Design review of a minibinder against a ComF family protein

An arginine on one of the target's helices is the most distinctive residue of this site, lying between a histidine-bearing loop and a nonpolar leucine and proline patch. The target is a ComF family protein from Gammaproteobacteria, possibly a single domain of it, and the binder is a 71-residue miniprotein that meets it with two helices. All structures and effects described here come from computation, and none is an experimental measurement.

Target sequence: MDSVYRITQWIAAALLPPTCLCCGRPGAAGLDLCAGCYRDLPRNRHACHGCAAPVAAGVHLCGHCQTHADHCNAVIAPWRYEAPIDGLIQALKFHGQLPAGQLLGALLARELVQRHPPTVDAIIPMPAHPRRLRERGFNQAAEIARAISAATGIPVRHHWLLRRRHTRPQTGLGRTHRERNLLGAFTAHPAVAGCRLALVDDVVTTGSTSTEAAQALKRAGASDVVTWAVARAALQL

Starting binder sequence: MSEAERFFYTLFFAVGGRLFARIDKGINEAKARAKAKGEPDSDYGKFLQKLKRKLLKDYEIFMQARDAKLN

Folding the sequences together gives this model.
């Protein structure tokens, strides 16, 4: 199986050579990205030690992390949400361009291997909202997670975290808006108990989604939850 | 999923990333032609978009089944 896959990838590269998704020049190092565009990616060089939010040089913690002890997740996000990373994420998320997802996944996987991240037992793709999943036909975080799994050998667990569906309460029998908020947006599978988990997403913006997802996993018994994302947006406090 | 089905989909989706790139190019060219003429997207462009959504759904189902077997 692995040798057939390797031969197929070699044939595909020969017949359909890699092309840079950013500029159209030939891809380098087996990526759909040339060396110049790779060098120009907007790296998150100065990141908050608590949440990976971009900070000024010499700043150890963003303002939120200095004042909030409830931020308990480690976040790795090697790039800022800026050109051309933002365009690749938008192509994947809103235009369903799978090759962008494969590139972003490969980029993140290579960075994670280089950084020797904490050991985890499973990779959990951030579940897509059901409406967006119907529109796109796939979960972008799952494609990124598969690239990390291929590079590390860590299994991907698609059903260990699910989004709750919104339902309208029935008159006199339904849940109130306040009660639904207390339940949270995610449901975690009991199999997470005792596991160290990596939550994978394409972008962390405010961090609220990743924090809520990590809390659901921890409430179900996960021993540790880290977040791996392609990009981190600057906080707007 | 049989071993033969797994072998076929491994080959198909290894090449399929490049195939999706060609489908995306076709969709974009159809939109550009319609825009240049001031017209709605063509029936062919709409067909490619529907085809792409079906192939992405099938891809995701296949890849999730594969991921479950990799442990």
């Amino acid at each position: 199986m692995d040798s057939v896959y390797r031969i197929t990838q070699w044939i595909a590269a020969a017949l359909l050579p890699p092309t840079c998704l950013c500029c159209g020049r030939p891809g380098a190092a087996g990526l759909d990205l040339c060396a110049g565009c790779y060098r120009d990616l907007p790296r998150n060089r100065h990141a908050c030690h608590g949440c990976a939010a971009p900070v000024a040089a010499g700043v150890h913690l963003c303002g939120h992390c200095q004042t909030h002890a409830d931020h308990c997740n480690a976040v790795i996000a090697p790039w800022r949400y800026e050109a051309p990373i933002d365009g690749l994420i938008q192509a994947l998320k809103f235009h369903g361009q799978l090759p962008a997802g494969q590139l972003l996944g490969a980029l993140l996987a290579r960075e994670l291997v280089q950084r020797h991240p904490p050991t985890v037992d499973a990779i959990i793709p951030m579940p897509a909202h059901p409406r967006r999943l119907r529109e796109r036909g796939f979960n972008q975080a799952a494609e990124i997670a598969r690239a990390i799994s291929a590079a590390t050998g860590i299994p991907v667990r698609h059903h260990w975290l699910l989004r709750r569906r919104h339902t309208r309460p029935q008159t006199g029998l339904g849940r109130t808006h306040r009660e639904r908020n207390l339940l949270g947006a995610f449901t975690a599978h009991p199999a997470v108990a005792g596991c160290r988990l990596a939550l994978v997403d394409d972008v962390v913006t405010t961090g609220s989604t990743s924090t809520e997802a990590a809390q659901a996993l921890k409430r179900a018994g996960a021993s540790d939850v880290v977040t791996w994302a392609v990009a981190r947006a600057a906080l707007q406090l | 999923m049989s071993e033969a089905e797994r072998f076929f989909y491994t080959l198909f989706f290894a090449v399929g990333g490049r195939l999706f790139a060609r489908i995306d190019k076709g969709i974009n060219e159809a939109k550009a032609r319609a825009k240049a003429k001031g017209e709605p997207d063509s029936d062919y462009g709409k067909f490619l978009q529907k085809l792409k959504r079906k192939l992405l759904k099938d891809y995701e189902i296949f890849m999730q089944a594969r991921d479950a077997k990799l442990n």

Mutations are always in the binder. Each variant is built on and compared with the baseline, the best design so far, which at first is the starting sequence.

The first variant is Arg6Asp + Leu56Tyr. Arg6, on the first helix, rests against the target's Met1, and Leu56, on the second, against its Leu98 and Phe138. The pair is predicted to weaken binding. The variant has no reliable placement on the target, so its contacts cannot be read. Tyrosine may be too bulky for the leucine's nonpolar seat, but the charge reversal could equally be responsible.

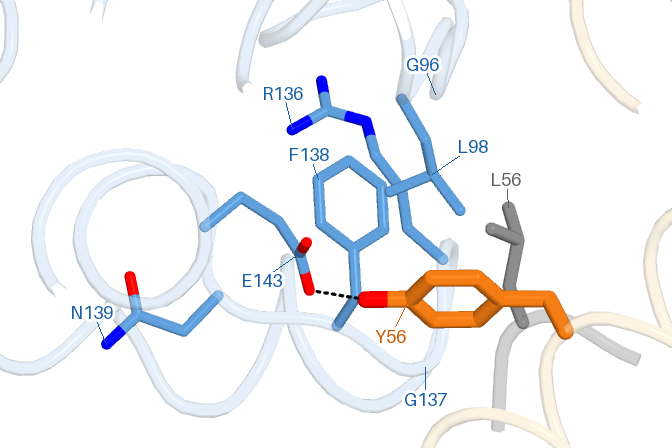
Leu56Tyr near target Leu98, Phe138 and Glu143, with the old side chain in gray, the new one in orange and target residues in blue. The close-ups each come from a single predicted structure, whose polar contacts are dashed; the discussion ignores those that don't recur across predictions.

Arg18Tyr + Asp24Gln alters the first helix. Arg18 forms a salt bridge with the target's Asp32 and a hydrogen bond to its Leu16 backbone, while Asp24 touches its Gln97. The predicted effect is strongly affinity-reducing, and the binding mode becomes uncertain. Tyrosine cannot supply the positive charge that pairs with an aspartate, a plausible cause, though the two mutations are not separated.

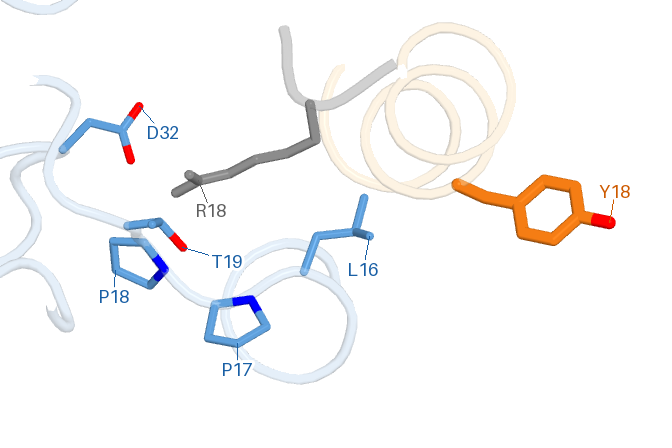
Arg18Tyr, laid onto the baseline pose, beside target Leu16, Pro18 and Asp32.

Met63Leu replaces a second-helix methionine that lies against the target's Arg146. When it is modeled, the complex is destabilized, and no dependable pose emerges. Both side chains are nonpolar, so shape probably matters: flexible, unbranched methionine may follow the arginine's side chain in a way that shorter, branched leucine cannot.

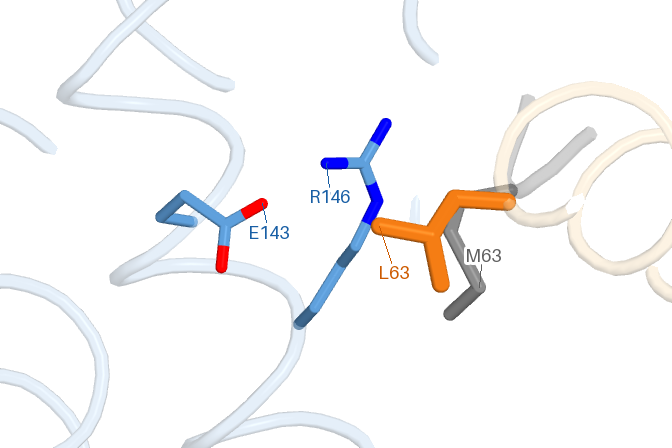
Met63Leu beside target Glu143 and Arg146.

In Thr10Ser + Lys54Glu, the old threonine touches the target's Tyr5, and the lysine has no lasting partner on the target. The predicted association improves, and this variant becomes the baseline. Ser10 hydrogen-bonds to the target's Thr8, and the binder's Phe7 moves from the target's Val4 to its Thr8 and Ile11, although Arg18 loses its backbone hydrogen bond. The smaller serine may let the helix settle differently. Glu54 remains out of contact, but an indirect contribution cannot be excluded.

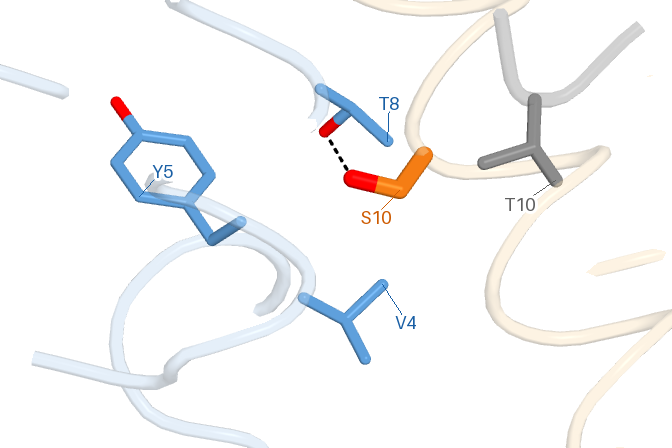
Thr10Ser near target Val4, Tyr5 and Thr8, with the old binder laid onto the new pose.

Arg6Phe + Leu19Gln changes an arginine that now pairs with the target's Asp2 and touches its Val4, along with a leucine that only grazes its Leu16. What this does to predicted binding is weaken it greatly, leaving the pose unresolved. Both replacements of Arg6 so far remove its positive charge, which may be useful here, but each comes with a second mutation. Gln19 could also disturb the binder's own packing.

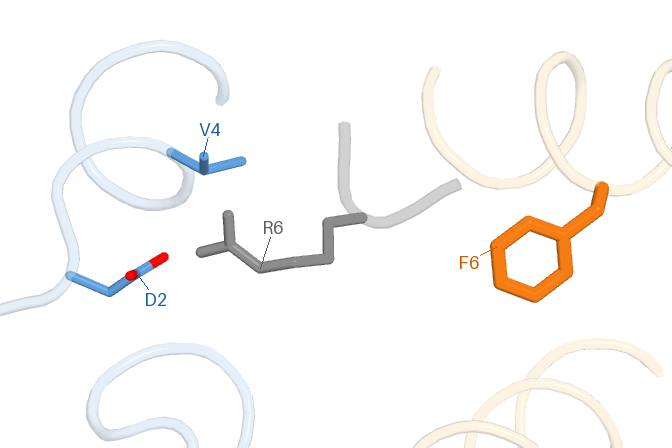
Arg6Phe, laid onto the baseline pose, near target Asp2 and Val4.

Ala14Glu + Asp67Glu involves both helices. Ala14 sits against the target's Gln9, and Asp67 makes a salt bridge with its Arg146 and a hydrogen bond with its His158. The combination is expected to weaken binding sharply, and the model gives no trustworthy arrangement. Glu67 keeps the charge but may overreach its partners, while Glu14 may crowd a space that suits alanine.

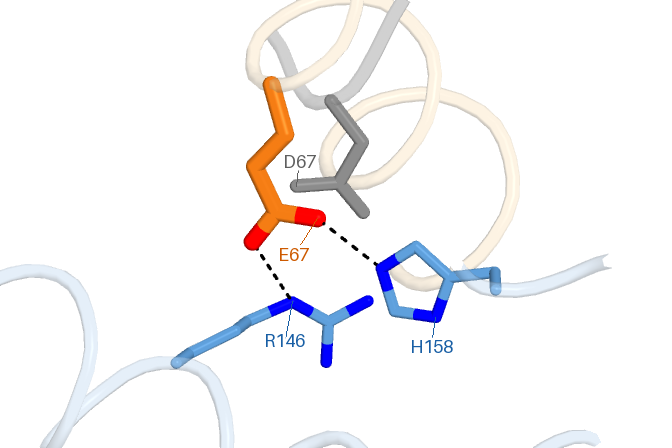
Asp67Glu beside target Arg146 and His158.

Pro40Glu falls in the binder's loop, where the proline makes no steady contact with the target. It is computed to be affinity-reducing. The glutamate finds no partner either, yet the binder's Arg66 loses a hydrogen bond to the target's Ser149, and its Leu70 leaves the target's Pro155. Proline's rigidity may help position the second helix from a distance.

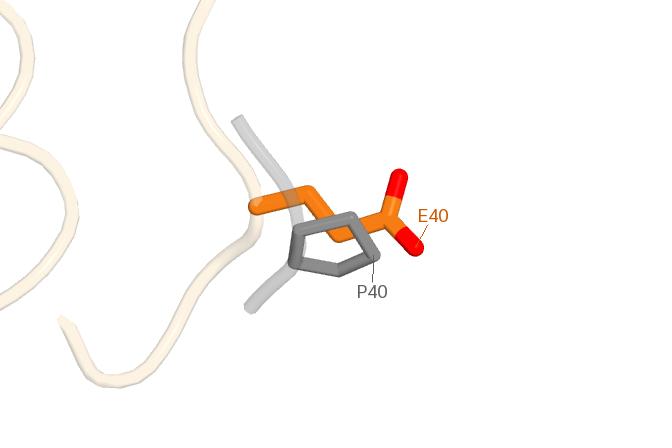
Pro40Glu, with no target residue close enough to be drawn.

Phe20Leu + Glu60Gln replaces a ring that touches the target's Pro99 and an acid that pairs with its Arg146. The modeled complex is destabilized, and the binder shifts. Leu20 still reaches the target's Leu98 and Pro99, but Gln60 only brushes the region around its Phe138, and the binder's Phe13 parts from the target's Gln102 and Arg146. The lost salt bridge is a likely cause, although the smaller residue at position 20 may contribute.

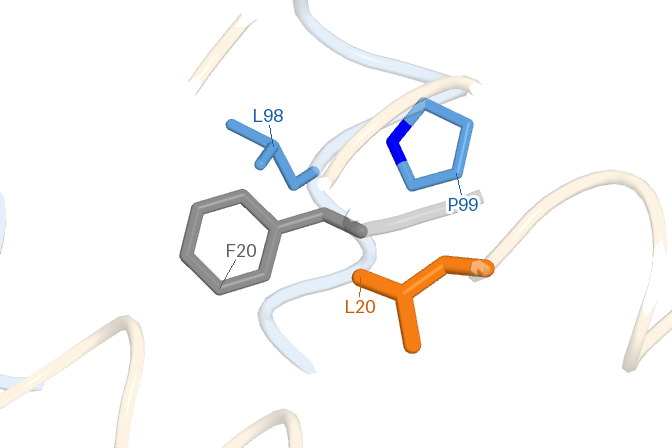
Phe20Leu beside target Leu98 and Pro99.

Ala21Lys + Leu70Asp changes two nonpolar residues. Ala21 touches the target's Pro99, while Leu70 lies against its Pro155 and makes a backbone hydrogen bond with its Arg157. Predicted association deteriorates, even though Lys21 gains a salt bridge to the target's Asp32 and a hydrogen bond to its Thr19. Asp70 keeps the backbone bond but gives up the proline contact, and several first-helix contacts disappear. The new polar pairings apparently do not repay the lost packing.

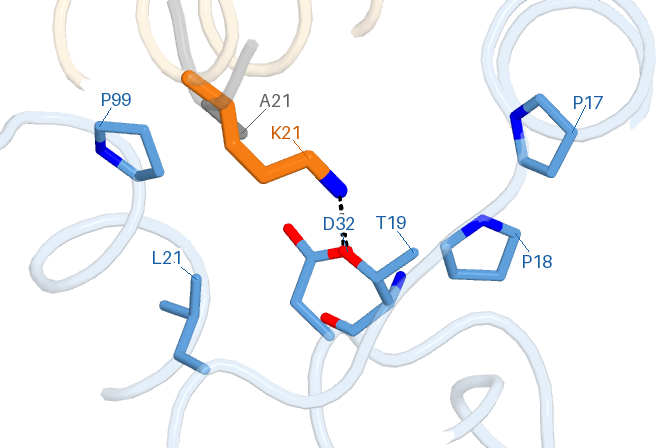
Ala21Lys near target Thr19, Leu21, Asp32 and Pro99.

Lys50Glu + Arg53Lys alters two second-helix residues, neither in regular contact with the target. Its effect on predicted binding is to strengthen it, and both mutations join the baseline. The new side chains also stay clear of the target. Elsewhere, the binder's Arg18 adds close contact with the target's Asp32, and Leu70 loses its backbone bond. These small changes do not explain the gain, though easing repulsion along a lysine-rich helix might.

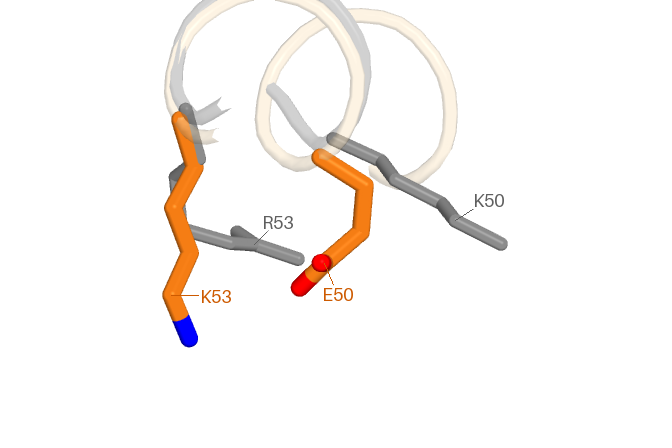
Lys50Glu + Arg53Lys, with no target residue close enough to be drawn.

Phe13Ser + Arg18His replaces two well-connected residues. Phe13 lies against the target's Gln102, Arg146, Ala147 and Ala150, while Arg18 pairs with its Asp32 and bonds to the backbone of its Leu16 and Gly30. The pair is predicted to weaken binding greatly, and no credible pose remains. Serine cannot cover the ring's surface, and histidine is shorter than arginine and mostly uncharged. Either loss could suffice.

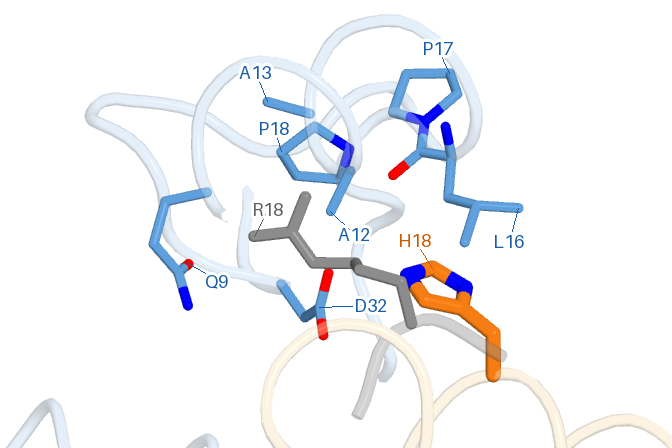
Arg18His near target Ala12, Leu16, Pro18 and Asp32.

Lys31Ile changes a first-helix lysine that has no consistent target contact. It is computed to be strongly affinity-enhancing and is carried into the baseline. Ile31 does not touch the target either, but the helix engages differently: Phe7 trades the target's Ile11 for its Ile7, Val15 reaches its Leu15, and the Gly17 backbone bonds to its Gln102. Ser10 loses its hydrogen bond to the target's Thr8, so that bond appears dispensable. Isoleucine may firm up the binder's fold, though the contacts do not establish a cause.

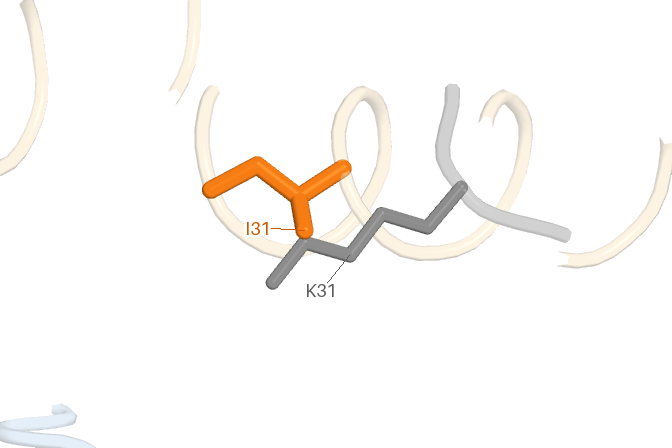
Lys31Ile, with no target residue close enough to be drawn.

Leu11Glu + Ala21Lys introduces charges where Leu11 meets the target's Thr8 and Ile11, and Ala21 meets its Leu98 and Pro99. In the model, the complex is severely destabilized and has no well-defined pose. Lys21 allowed a pose on an earlier baseline, so suspicion falls more on pressing glutamate against a largely nonpolar helix face. Still, neither variant containing Lys21 is an improvement.

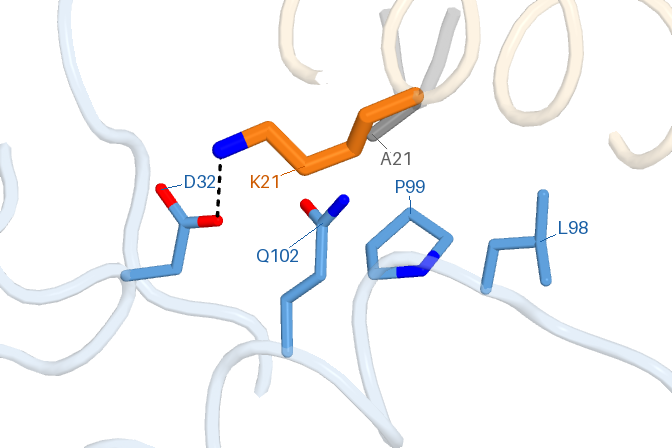
Ala21Lys near target Asp32, Leu98, Pro99 and Gln102.

In Ala14Ser + Asp67Arg, the old alanine lightly contacts the target's Thr8, Gln9 and Ala12, and the aspartate still engages its Arg146 and His158. Predicted association deteriorates steeply. Ser14 gains a hydrogen bond to the target's Gln9, and Arg67 keeps one to its His158, but the salt bridge is gone. A positive charge beside the target's Arg146 is the likely problem. Since the Glu67 variant also fares poorly, length may matter as well as charge, although both variants change Ala14 too.

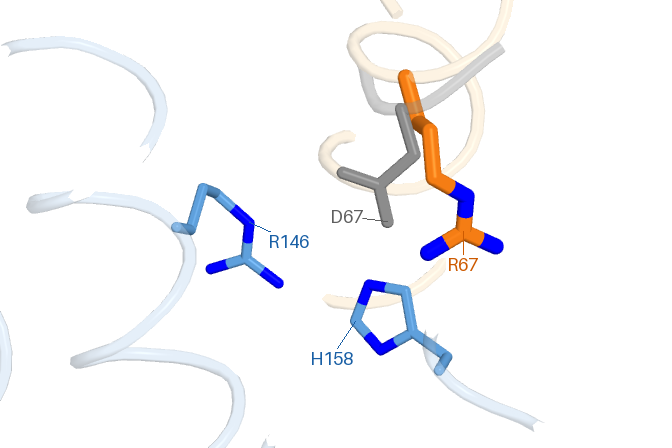
Asp67Arg beside target Arg146 and His158.

Arg66Val replaces a second-helix residue that only skims the target's Arg146, Ser149 and Ala150. What it does to computed binding is weaken it. Valine makes no steady contact, and the neighboring Asp67 loses its bonds to the target's Arg146 and His158, even as the binder's Phe13 gains contacts. Valine is a poor helix former and may unsettle the turn that presents the aspartate.

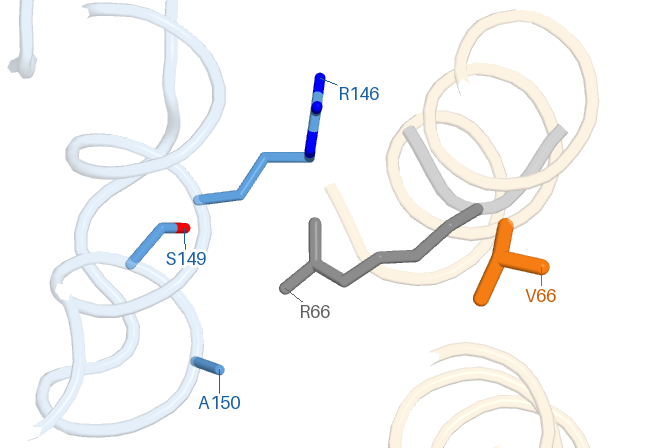
Arg66Val near target Arg146, Ser149 and Ala150.

The best design overall carries Thr10Ser + Lys31Ile + Lys50Glu + Arg53Lys + Lys54Glu. It is predicted to bind far better than the start, with a confidently modeled interface.

Final binder sequence: MSEAERFFYSLFFAVGGRLFARIDKGINEAIARAKAKGEPDSDYGKFLQELKKELLKDYEIFMQARDAKLN

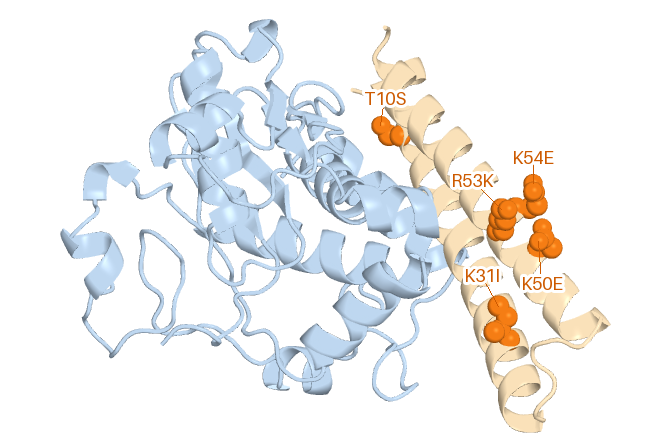
The final complex, with the target in pale blue, the binder in pale orange and side chains that differ from the start as orange spheres.

Against this target, the predictions favor surrounding its Arg146 with the binder's Glu60, Asp67 and flexible Met63, with the short aspartate also reaching the target's His158. They favor arginines at binder positions 18 and 6, facing the target's Asp32 and Asp2. Nonpolar Phe7, Leu11 and Val15 suit the target's N-terminal helix, while Ala21 and Leu56 suit its Leu98 and Pro99 patch, beside which Tyr59 bonds to the target's Glu143. Phe13 and a small residue at position 14 also look worth keeping. Many of these preferences rest on paired mutations or on contacts alone and remain provisional.

The predictions disfavor removing those charge pairs, placing charges on the nonpolar contacts, leucine at position 63, valine at 66 and glutamate in place of Pro40. A new hydrogen bond or salt bridge does not guarantee a gain. They instead favor preserving the main contacts while tuning positions away from the target, where Ile31 gives the clearest computed benefit.